# Antibody variants against a Streptomyces STAS domain-containing protein

Target sequence: MSEDPEVLTTVTGEVRVVRVAGEFDFDTAERLVRAFDPREGGGATATVLDLSQVRFADSAFLHALLQARARHLEAGVPLVLAQPAACVVRLLEVTGTTGSFTLAGTVTAAVSAARGVSSDGPTEG

Starting antibody Fv, numbered sequentially along each chain: VH: QVQLQESGPGLVKPSQTLSLTCSFSGFSLDIPGLAVGWIRQPSGKGLEWLAYIFRRDRTSYNPSLKSRLTISKDTSKNQVSLKITSVTAADTAVYFCARLELIALDYWGQGTLVTVSS VL: DIQMTQSTSSLSASVGDRVTITCRASQRTSGFVAWYQQKPGKAVKLLIYYASRLQSGVPSRFSGSGSGTDYTLTISSLQQEDFATYFCQQQLGYRSTFGQGTKLEIK

Computed backbone of the complex, before any changes:
Amino acid sequence: MSEDPEVLTTVTGEVRVVRVAGEFDFDTAERLVRAFDPREGGGATATVLDLSQVRFADSAFLHALLQARARHLEAGVPLVLAQPAACVVRLLEVTGTTGSFTLAGTVTAAVSAARGVSSDGPTEG
Amino acid sequence: QVQLQESGPGLVKPSQTLSLTCSFSGFSLDIPGLAVGWIRQPSGKGLEWLAYIFRRDRTSYNPSLKSRLTISKDTSKNQVSLKITSVTAADTAVYFCARLELIALDYWGQGTLVTVSS
Amino acid sequence: DIQMTQSTSSLSASVGDRVTITCRASQRTSGFVAWYQQKPGKAVKLLIYYASRLQSGVPSRFSGSGSGTDYTLTISSLQQEDFATYFCQQQLGYRSTFGQGTKLEIK
Repeated sequence: MSEDPEVLTTVTGEVRVVRVAGEFDFDTAERLVRAFDPREGGGATATVLDLSQVRFADSAFLHALLQARARHLEAGVPLVLAQPAACVVRLLEVTGTTGSFTLAGTVTAAVSAARGVSSDGPTEG
Repeated sequence: QVQLQESGPGLVKPSQTLSLTCSFSGFSLDIPGLAVGWIRQPSGKGLEWLAYIFRRDRTSYNPSLKSRLTISKDTSKNQVSLKITSVTAADTAVYFCARLELIALDYWGQGTLVTVSS
Repeated sequence: DIQMTQSTSSLSASVGDRVTITCRASQRTSGFVAWYQQKPGKAVKLLIYYASRLQSGVPSRFSGSGSGTDYTLTISSLQQEDFATYFCQQQLGYRSTFGQGTKLEIK
């Protein structure tokens, strides 16, 4: 008990925040692929993954993140990883994939990054 | 230095249970991301993965063989064991143990031949 | 499960040749592909992990490439000690599958 993986999704404004907690292995990774899918966003225009409470992650976890990245790029939906736990950071570093993701130190910073806040005043669209 | 070494019975009669042991040194299975796995190779054939065991007794099994396989560990002895029930001649192979380090099998034992024969 | 196919079972080459061995996955692997070398009487040796990362202690003449479903191992200038059997493997999660192997023989 208590080590079971949990996935909690909330929507704040137009940003979907998906918090994942616990230990994720091959048998639980398909839940992540589904949960991370931008089509599960219910109209949200950006996604933040809160990875601060992940206690164990393997190649299947990284696979789910990479699939999420690809699908968000295809959909034109920003994706930001917030506060990745040490096990997630290590996995990104070992595979050399840290640069493939936008990272933020807090969920608040990640939500701002996901909305595309810029001092240059981006093209409003 | 990471080392792994297999030991097994050499010869097993059909319908019996095959038991294998992997003794390892230079690492601990209490480290997240590490596992010990079993892979076999019938003569003149390719490699077939059988099972992994991780910390906290997490396991993964080859689905086609799962009903016949049990992998276990004794952390105090740095040993991993594999049992295969109801063996037939098709289970004759060289059996390897190897370390999984997150995403690849980075150290392998030399292998031990097991022959299933009357 | 993801099937790995090495369509070439054996390949003949001479010392100094550039050799390419291919492997096809039945579905996308996100690059979780490794390459191994097997010689009779020796432990299996990891060469390449995560499609293209060179394992420590492996000569730089070995390289890996590929993405999606198509992966290759290249030996840029074949040496006498490189005659062996080569296996690709996918390692997505904790379920491994191996290709059938490609035996590299002296011409």

All structures and binding outcomes here are computed predictions, and none was measured in an experiment.

## The light-chain loops and CDR-H2

Round 1. Light Phe32 rests against target Ser59, Leu62 and His63, and light Tyr50 against target Thr95 and Thr97. What does light Phe32→Val/Tyr50→Gln do?

Prediction: The variant scores far below the starting design, which remains the incumbent, or best design so far. It cannot be placed reliably on the target. Losing both rings probably removes broad packing surfaces, though their separate effects are unknown.

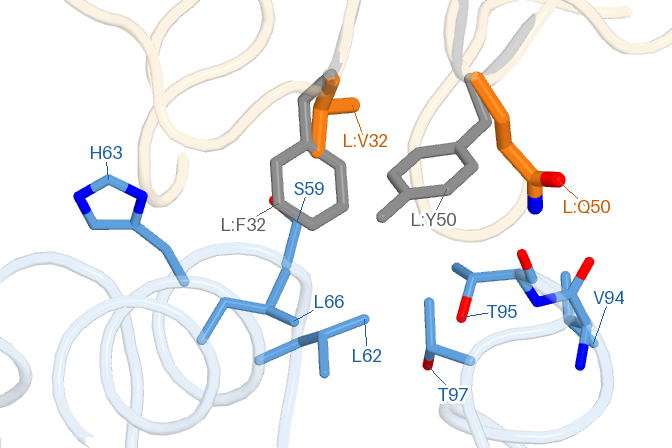
Light Phe32→Val/Tyr50→Gln is overlaid on the incumbent's pose near target Ser59, His63 and Thr95, with old side chains gray, new ones orange and target residues blue. Only one of the repeated predictions is pictured each time, with dashes for its possible hydrogen bonds; a bond that most other predictions lack is treated as absent in the text.

Round 2. Heavy Arg55 forms a salt bridge with target Glu23, and heavy Arg58 with target Glu23 and Asp25. How does heavy Arg55→Glu/Arg58→Tyr fare?

Prediction: The pair is expected to hurt binding, and no dependable pose emerges. Removing two positive charges and adding a negative one plausibly suits this acidic patch poorly.

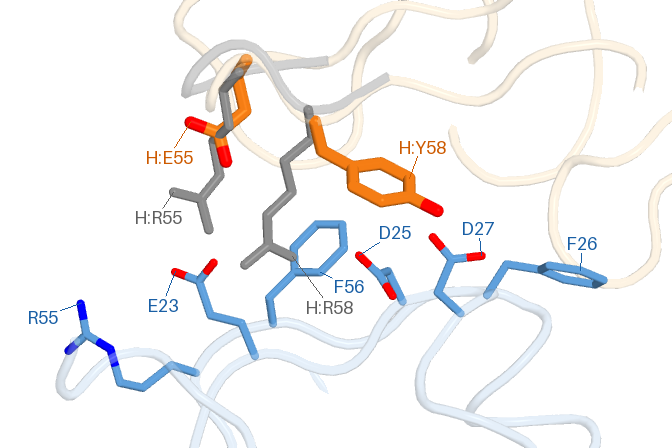
Heavy Arg55→Glu/Arg58→Tyr is overlaid on the incumbent's pose beside target Glu23 and Asp25.

Round 3. Light Tyr94 lies against target Phe26 and Asp58, while light Arg95 grazes that same phenylalanine. What follows from light Tyr94→Trp/Arg95→Ala?

Prediction: This design scores below the incumbent, with its position on the target uncertain. The larger ring may fit badly, or the arginine's charge may be missed near the target's acidic residues.

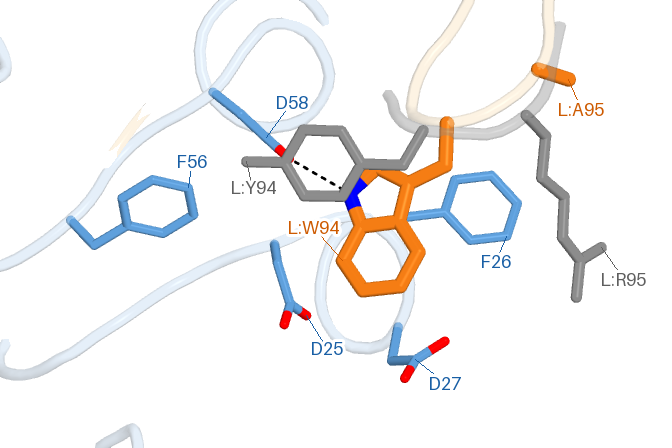
Light Tyr94→Trp/Arg95→Ala is shown with target Phe26, Asp27 and Asp58.

Round 4. Heavy Arg58 leans on target Glu23 and pairs with both its charge and that of target Asp25. What about heavy Arg58→Leu alone?

Prediction: It is expected to hurt greatly, and the modelled complex is too uncertain to show new contacts. Leucine cannot form salt bridges, which suggests that hydrophobic bulk is no substitute for a long, positive side chain here.

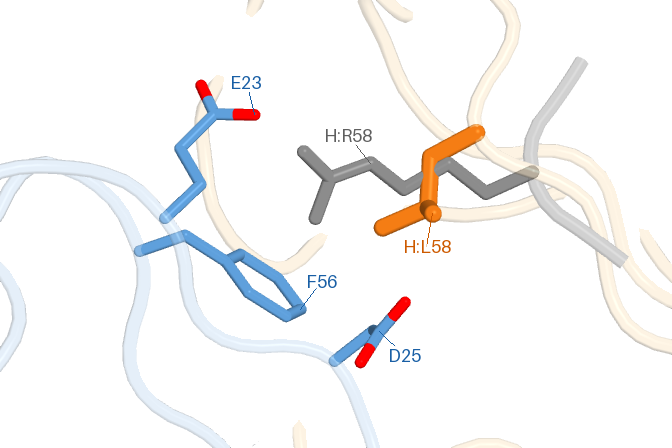
Heavy Arg58→Leu appears beside target Glu23, Asp25 and Phe56.

Round 5. Light Gly93 makes a backbone hydrogen bond to target Ser59, and light Tyr94 meets target Phe26 and Asp58. How does light Gly93→Leu/Tyr94→Glu compare?

Prediction: It scores far below the incumbent and has no well-defined placement. Leucine could distort the loop, while glutamate removes a ring and may repel target Asp58.

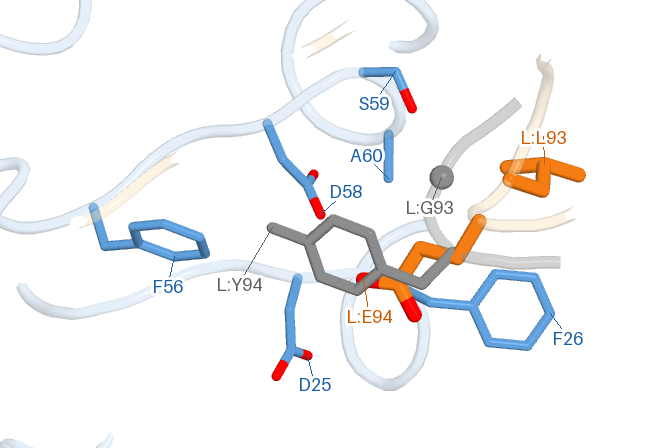
Light Gly93→Leu/Tyr94→Glu is drawn with target Phe26, Asp58 and Ser59.

Round 6. Light Ser30 touches and hydrogen-bonds to target His63, while light Gly93 has its backbone bond to target Ser59. What happens with light Ser30→Glu/Gly93→Ala?

Prediction: Together they are expected to hurt badly, leaving no trustworthy pose. Loss of the serine hydroxyl or crowding at the glycine could be responsible.

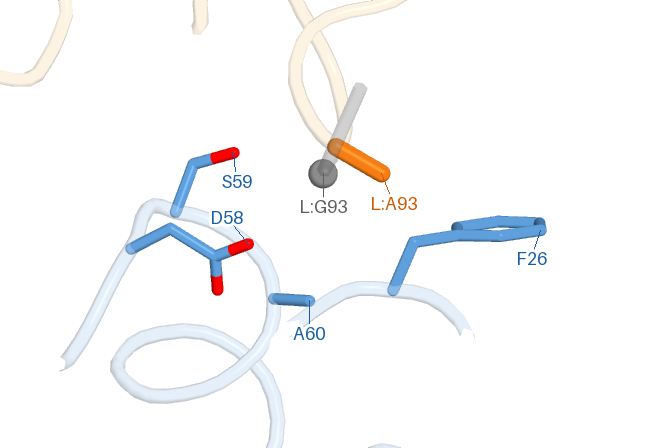
Light Gly93→Ala is shown near target Asp58, Ser59 and Ala60.

## Contacts along the target's helices

Round 7. Heavy Gly33 in CDR-H1 only brushes target Phe56, and light Thr29 in CDR-L1 has no consistent target contact. What does heavy Gly33→Asp/light Thr29→Ile bring?

Prediction: The variant scores above the incumbent and replaces it, so both mutations carry forward. Heavy Asp33 settles against target Arg90 in a salt bridge, while light Ile29 just reaches target His63. Elsewhere, light Arg53 gains a hydrogen bond to the backbone of target Val94, and heavy Arg55 loses its bridge to target Glu23. The new charge pair is a possible explanation, but neither mutation can be credited alone.

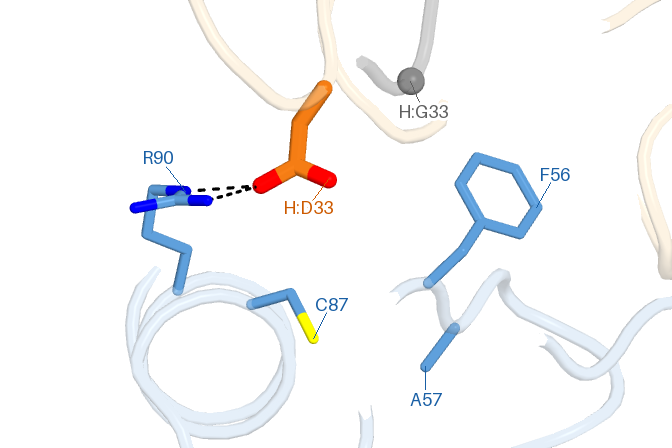
Heavy Gly33→Asp appears with target Phe56 and Arg90.

Round 8. Light Ser30 hydrogen-bonds to target His63, and light Arg53 bonds to the backbone of target Val94 while touching target Thr95. Where does light Ser30→Gly/Arg53→Tyr land?

Prediction: It scores below the incumbent. Light Tyr53 touches target Thr95 and bonds to its backbone, but light Gly30 hardly meets target His63, and light Tyr50 loses contact with target Thr97. The missing serine hydrogen bond may account for part of the drop.

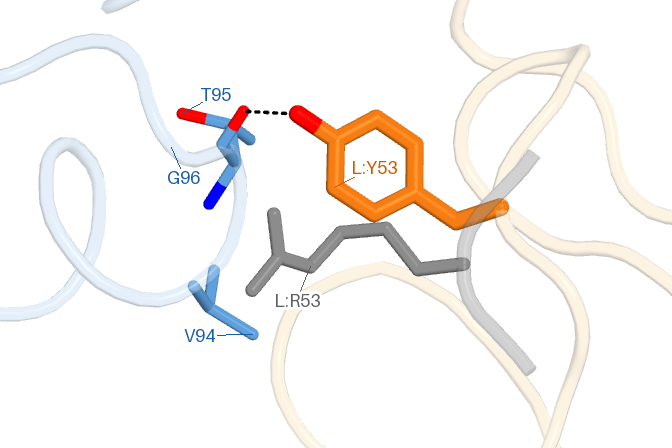
Light Arg53→Tyr is drawn beside target Val94, Thr95 and Gly96.

Round 9. Light Leu92 nestles among target Phe26, Ser59, Ala60 and His63, while light Arg95 now rests on target Phe26 and forms a salt bridge with target Asp27. What is the effect of light Leu92→Ser/Arg95→Pro?

Prediction: The change is expected to hurt severely, and the binding geometry is unresolved. Serine probably gives up hydrophobic packing, while proline removes a charge and may reshape CDR-L3.

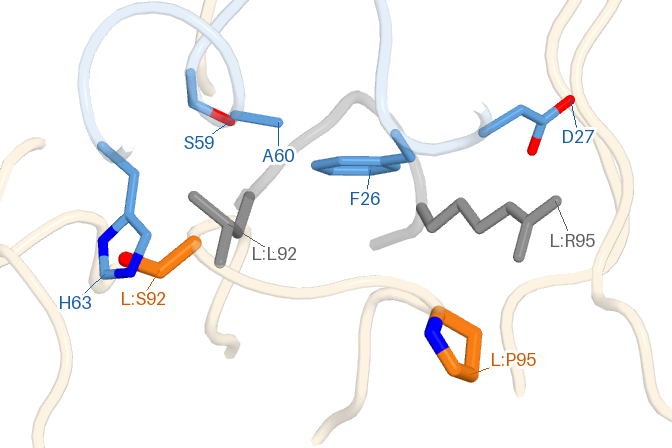
Light Leu92→Ser/Arg95→Pro is shown with target Phe26, Asp27, Ala60 and His63.

Round 10. Heavy Asp33 pairs with target Arg90. What does heavy Asp33→Ser change?

Prediction: The variant scores about level with the incumbent, which is kept. Heavy Ser33 makes no lasting contact, but heavy Glu101 picks up a salt bridge to target Arg90. One acid may be covering for the other, so the aspartate appears dispensable.

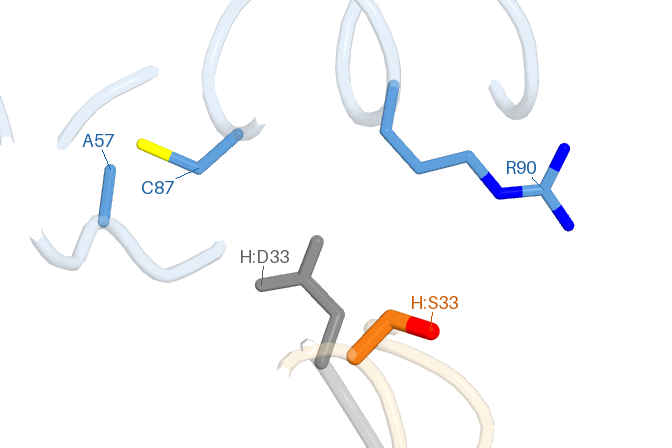
Heavy Asp33→Ser appears near target Ala57, Cys87 and Arg90.

## CDR-H2 and the CDR3 loops

Round 11. Heavy Phe54 lies against target Phe56. How does heavy Phe54→Arg fare?

Prediction: It scores far above the incumbent and takes its place. Heavy Arg54 only skims target Phe56, and heavy Arg55 regains its salt bridge to target Glu23. Some packing is lost, including that of heavy Leu102 on target Arg90 and Val94. Extra positive charge may suit a loop facing acidic residues, but the contacts do not explain so large a gain.

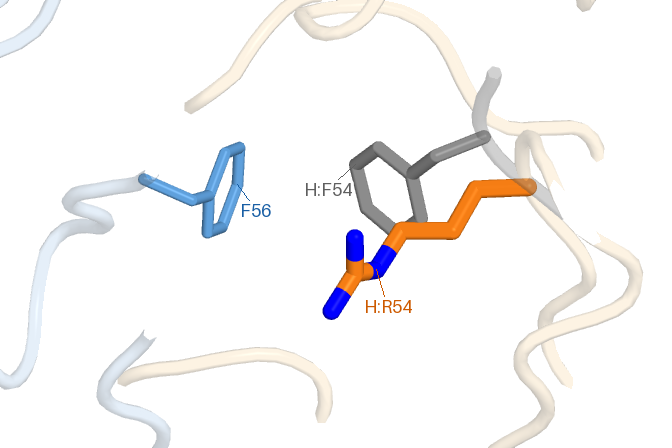
Heavy Phe54→Arg is drawn beside target Phe56.

Round 12. In this incumbent, heavy Glu101 forms a salt bridge with target Arg90, and light Leu92 contacts target Phe26, Ala60 and His63. What comes of heavy Glu101→Leu/light Leu92→Ser?

Prediction: The pair is expected to hurt greatly, and no credible pose is found. Both variants containing light Ser92 fall sharply, which hints that the leucine's packing matters, although each includes another mutation that removes a salt bridge.

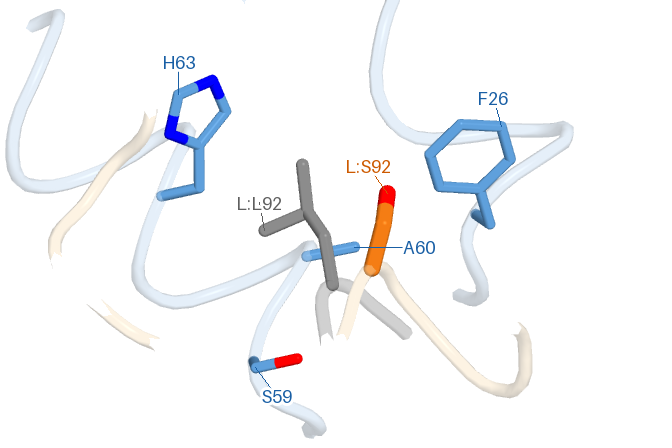
Light Leu92→Ser is overlaid on the incumbent's pose among target Phe26, Ser59, Ala60 and His63.

## CDR-L1 and CDR-L2

Round 13. Light Ser30 still hydrogen-bonds to target His63. What does light Ser30→Tyr do?

Prediction: This variant scores far below the incumbent. The ring spreads across target His63, Leu66 and Gln67, but the hydrogen bond disappears. Broader contact apparently cannot replace a small, well-placed hydroxyl.

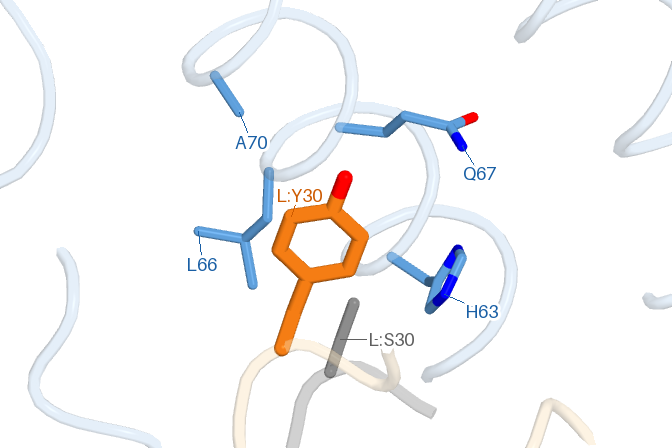
Light Ser30→Tyr is shown with target His63, Leu66 and Gln67.

Round 14. Light Tyr50 covers target Thr95 and Thr97. How does light Tyr50→Thr compare?

Prediction: The mutation is expected to hurt. Light Thr50 has no stable contact, probably because it is too short to reach. Among other shifts, heavy Ile103 trades target Val94 for Thr95, and heavy Arg55 loses its bridge to target Glu23.

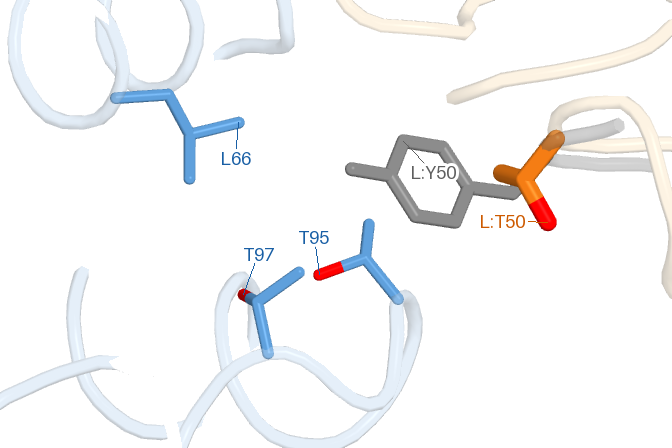
Light Tyr50→Thr appears with target Leu66, Thr95 and Thr97.

Round 15. Light Ser30 both touches and bonds to target His63. What happens with light Ser30→Glu on its own?

Prediction: It scores far below the incumbent. Glutamate still touches target His63 but, like glycine and tyrosine, lacks the hydrogen bond, making that loss the likely common cause. This mutation might be enough to explain round 6, so the effect of light Gly93→Ala stays unknown.

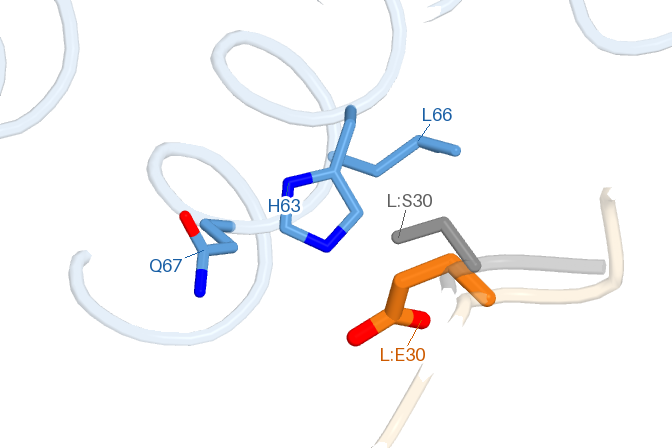
Light Ser30→Glu is drawn near target His63, Leu66 and Gln67.

Round 16. Light Arg28 makes only glancing contact with target His63. What follows from light Arg28→Tyr?

Prediction: It is expected to make little difference, and the incumbent stays. Light Tyr28 is just as marginal a neighbor of target His63, suggesting that this position lies at the edge of the interface.

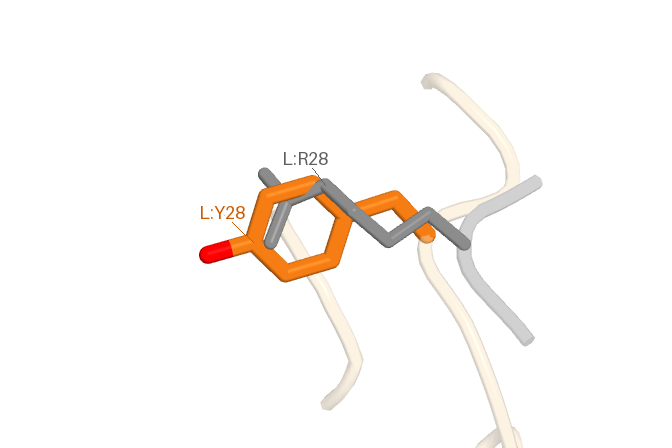
Light Arg28→Tyr is shown with no target residue close enough to draw.

## The whole interface

The best design overall comes from round 11 and scores far above the start. It carries heavy Gly33→Asp/Phe54→Arg and light Thr29→Ile, and its interface is predicted with moderate confidence.

Its sequence: VH: QVQLQESGPGLVKPSQTLSLTCSFSGFSLDIPDLAVGWIRQPSGKGLEWLAYIRRRDRTSYNPSLKSRLTISKDTSKNQVSLKITSVTAADTAVYFCARLELIALDYWGQGTLVTVSS VL: DIQMTQSTSSLSASVGDRVTITCRASQRISGFVAWYQQKPGKAVKLLIYYASRLQSGVPSRFSGSGSGTDYTLTISSLQQEDFATYFCQQQLGYRSTFGQGTKLEIK

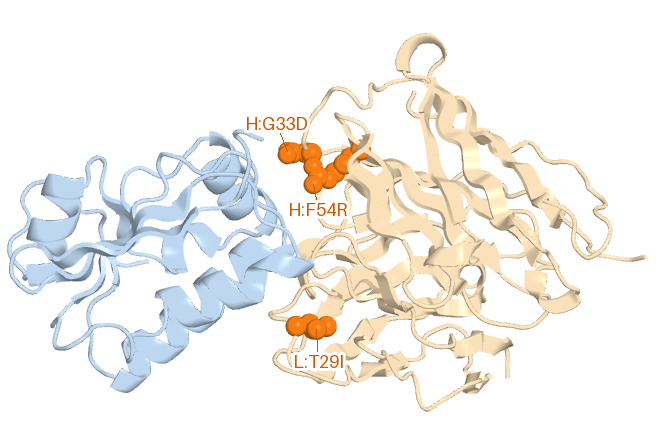
The final complex shows the target in pale blue and the binder in pale orange, with side chains that differ from the start as orange spheres.

On the heavy chain, the predictions favor a positively charged CDR-H2. Heavy Arg55 and Arg58 pair with target Glu23, and heavy Arg56 with target Glu3. Single mutations strongly support arginine over leucine at heavy position 58 and over phenylalanine at heavy position 54, although the latter arginine makes little direct contact. Heavy Asp33 and Glu101 supply acids for target Arg90, but serine does about as well at heavy position 33.

On the light chain, they favor small, hydrogen-bonding Ser30 opposite target His63, and the long aromatic reach of light Tyr50 over target Thr95 and Thr97. Paired mutations give less direct support for keeping aromatic light Phe32 and Tyr94, hydrophobic light Leu92, compact light Gly93 and positive light Arg95.

The changes predicted to be worth avoiding are those that strip positive charge from CDR-H2, replace light Ser30 with a bulky or acidic residue, or shorten the light-chain side chains that lie against the target's helices.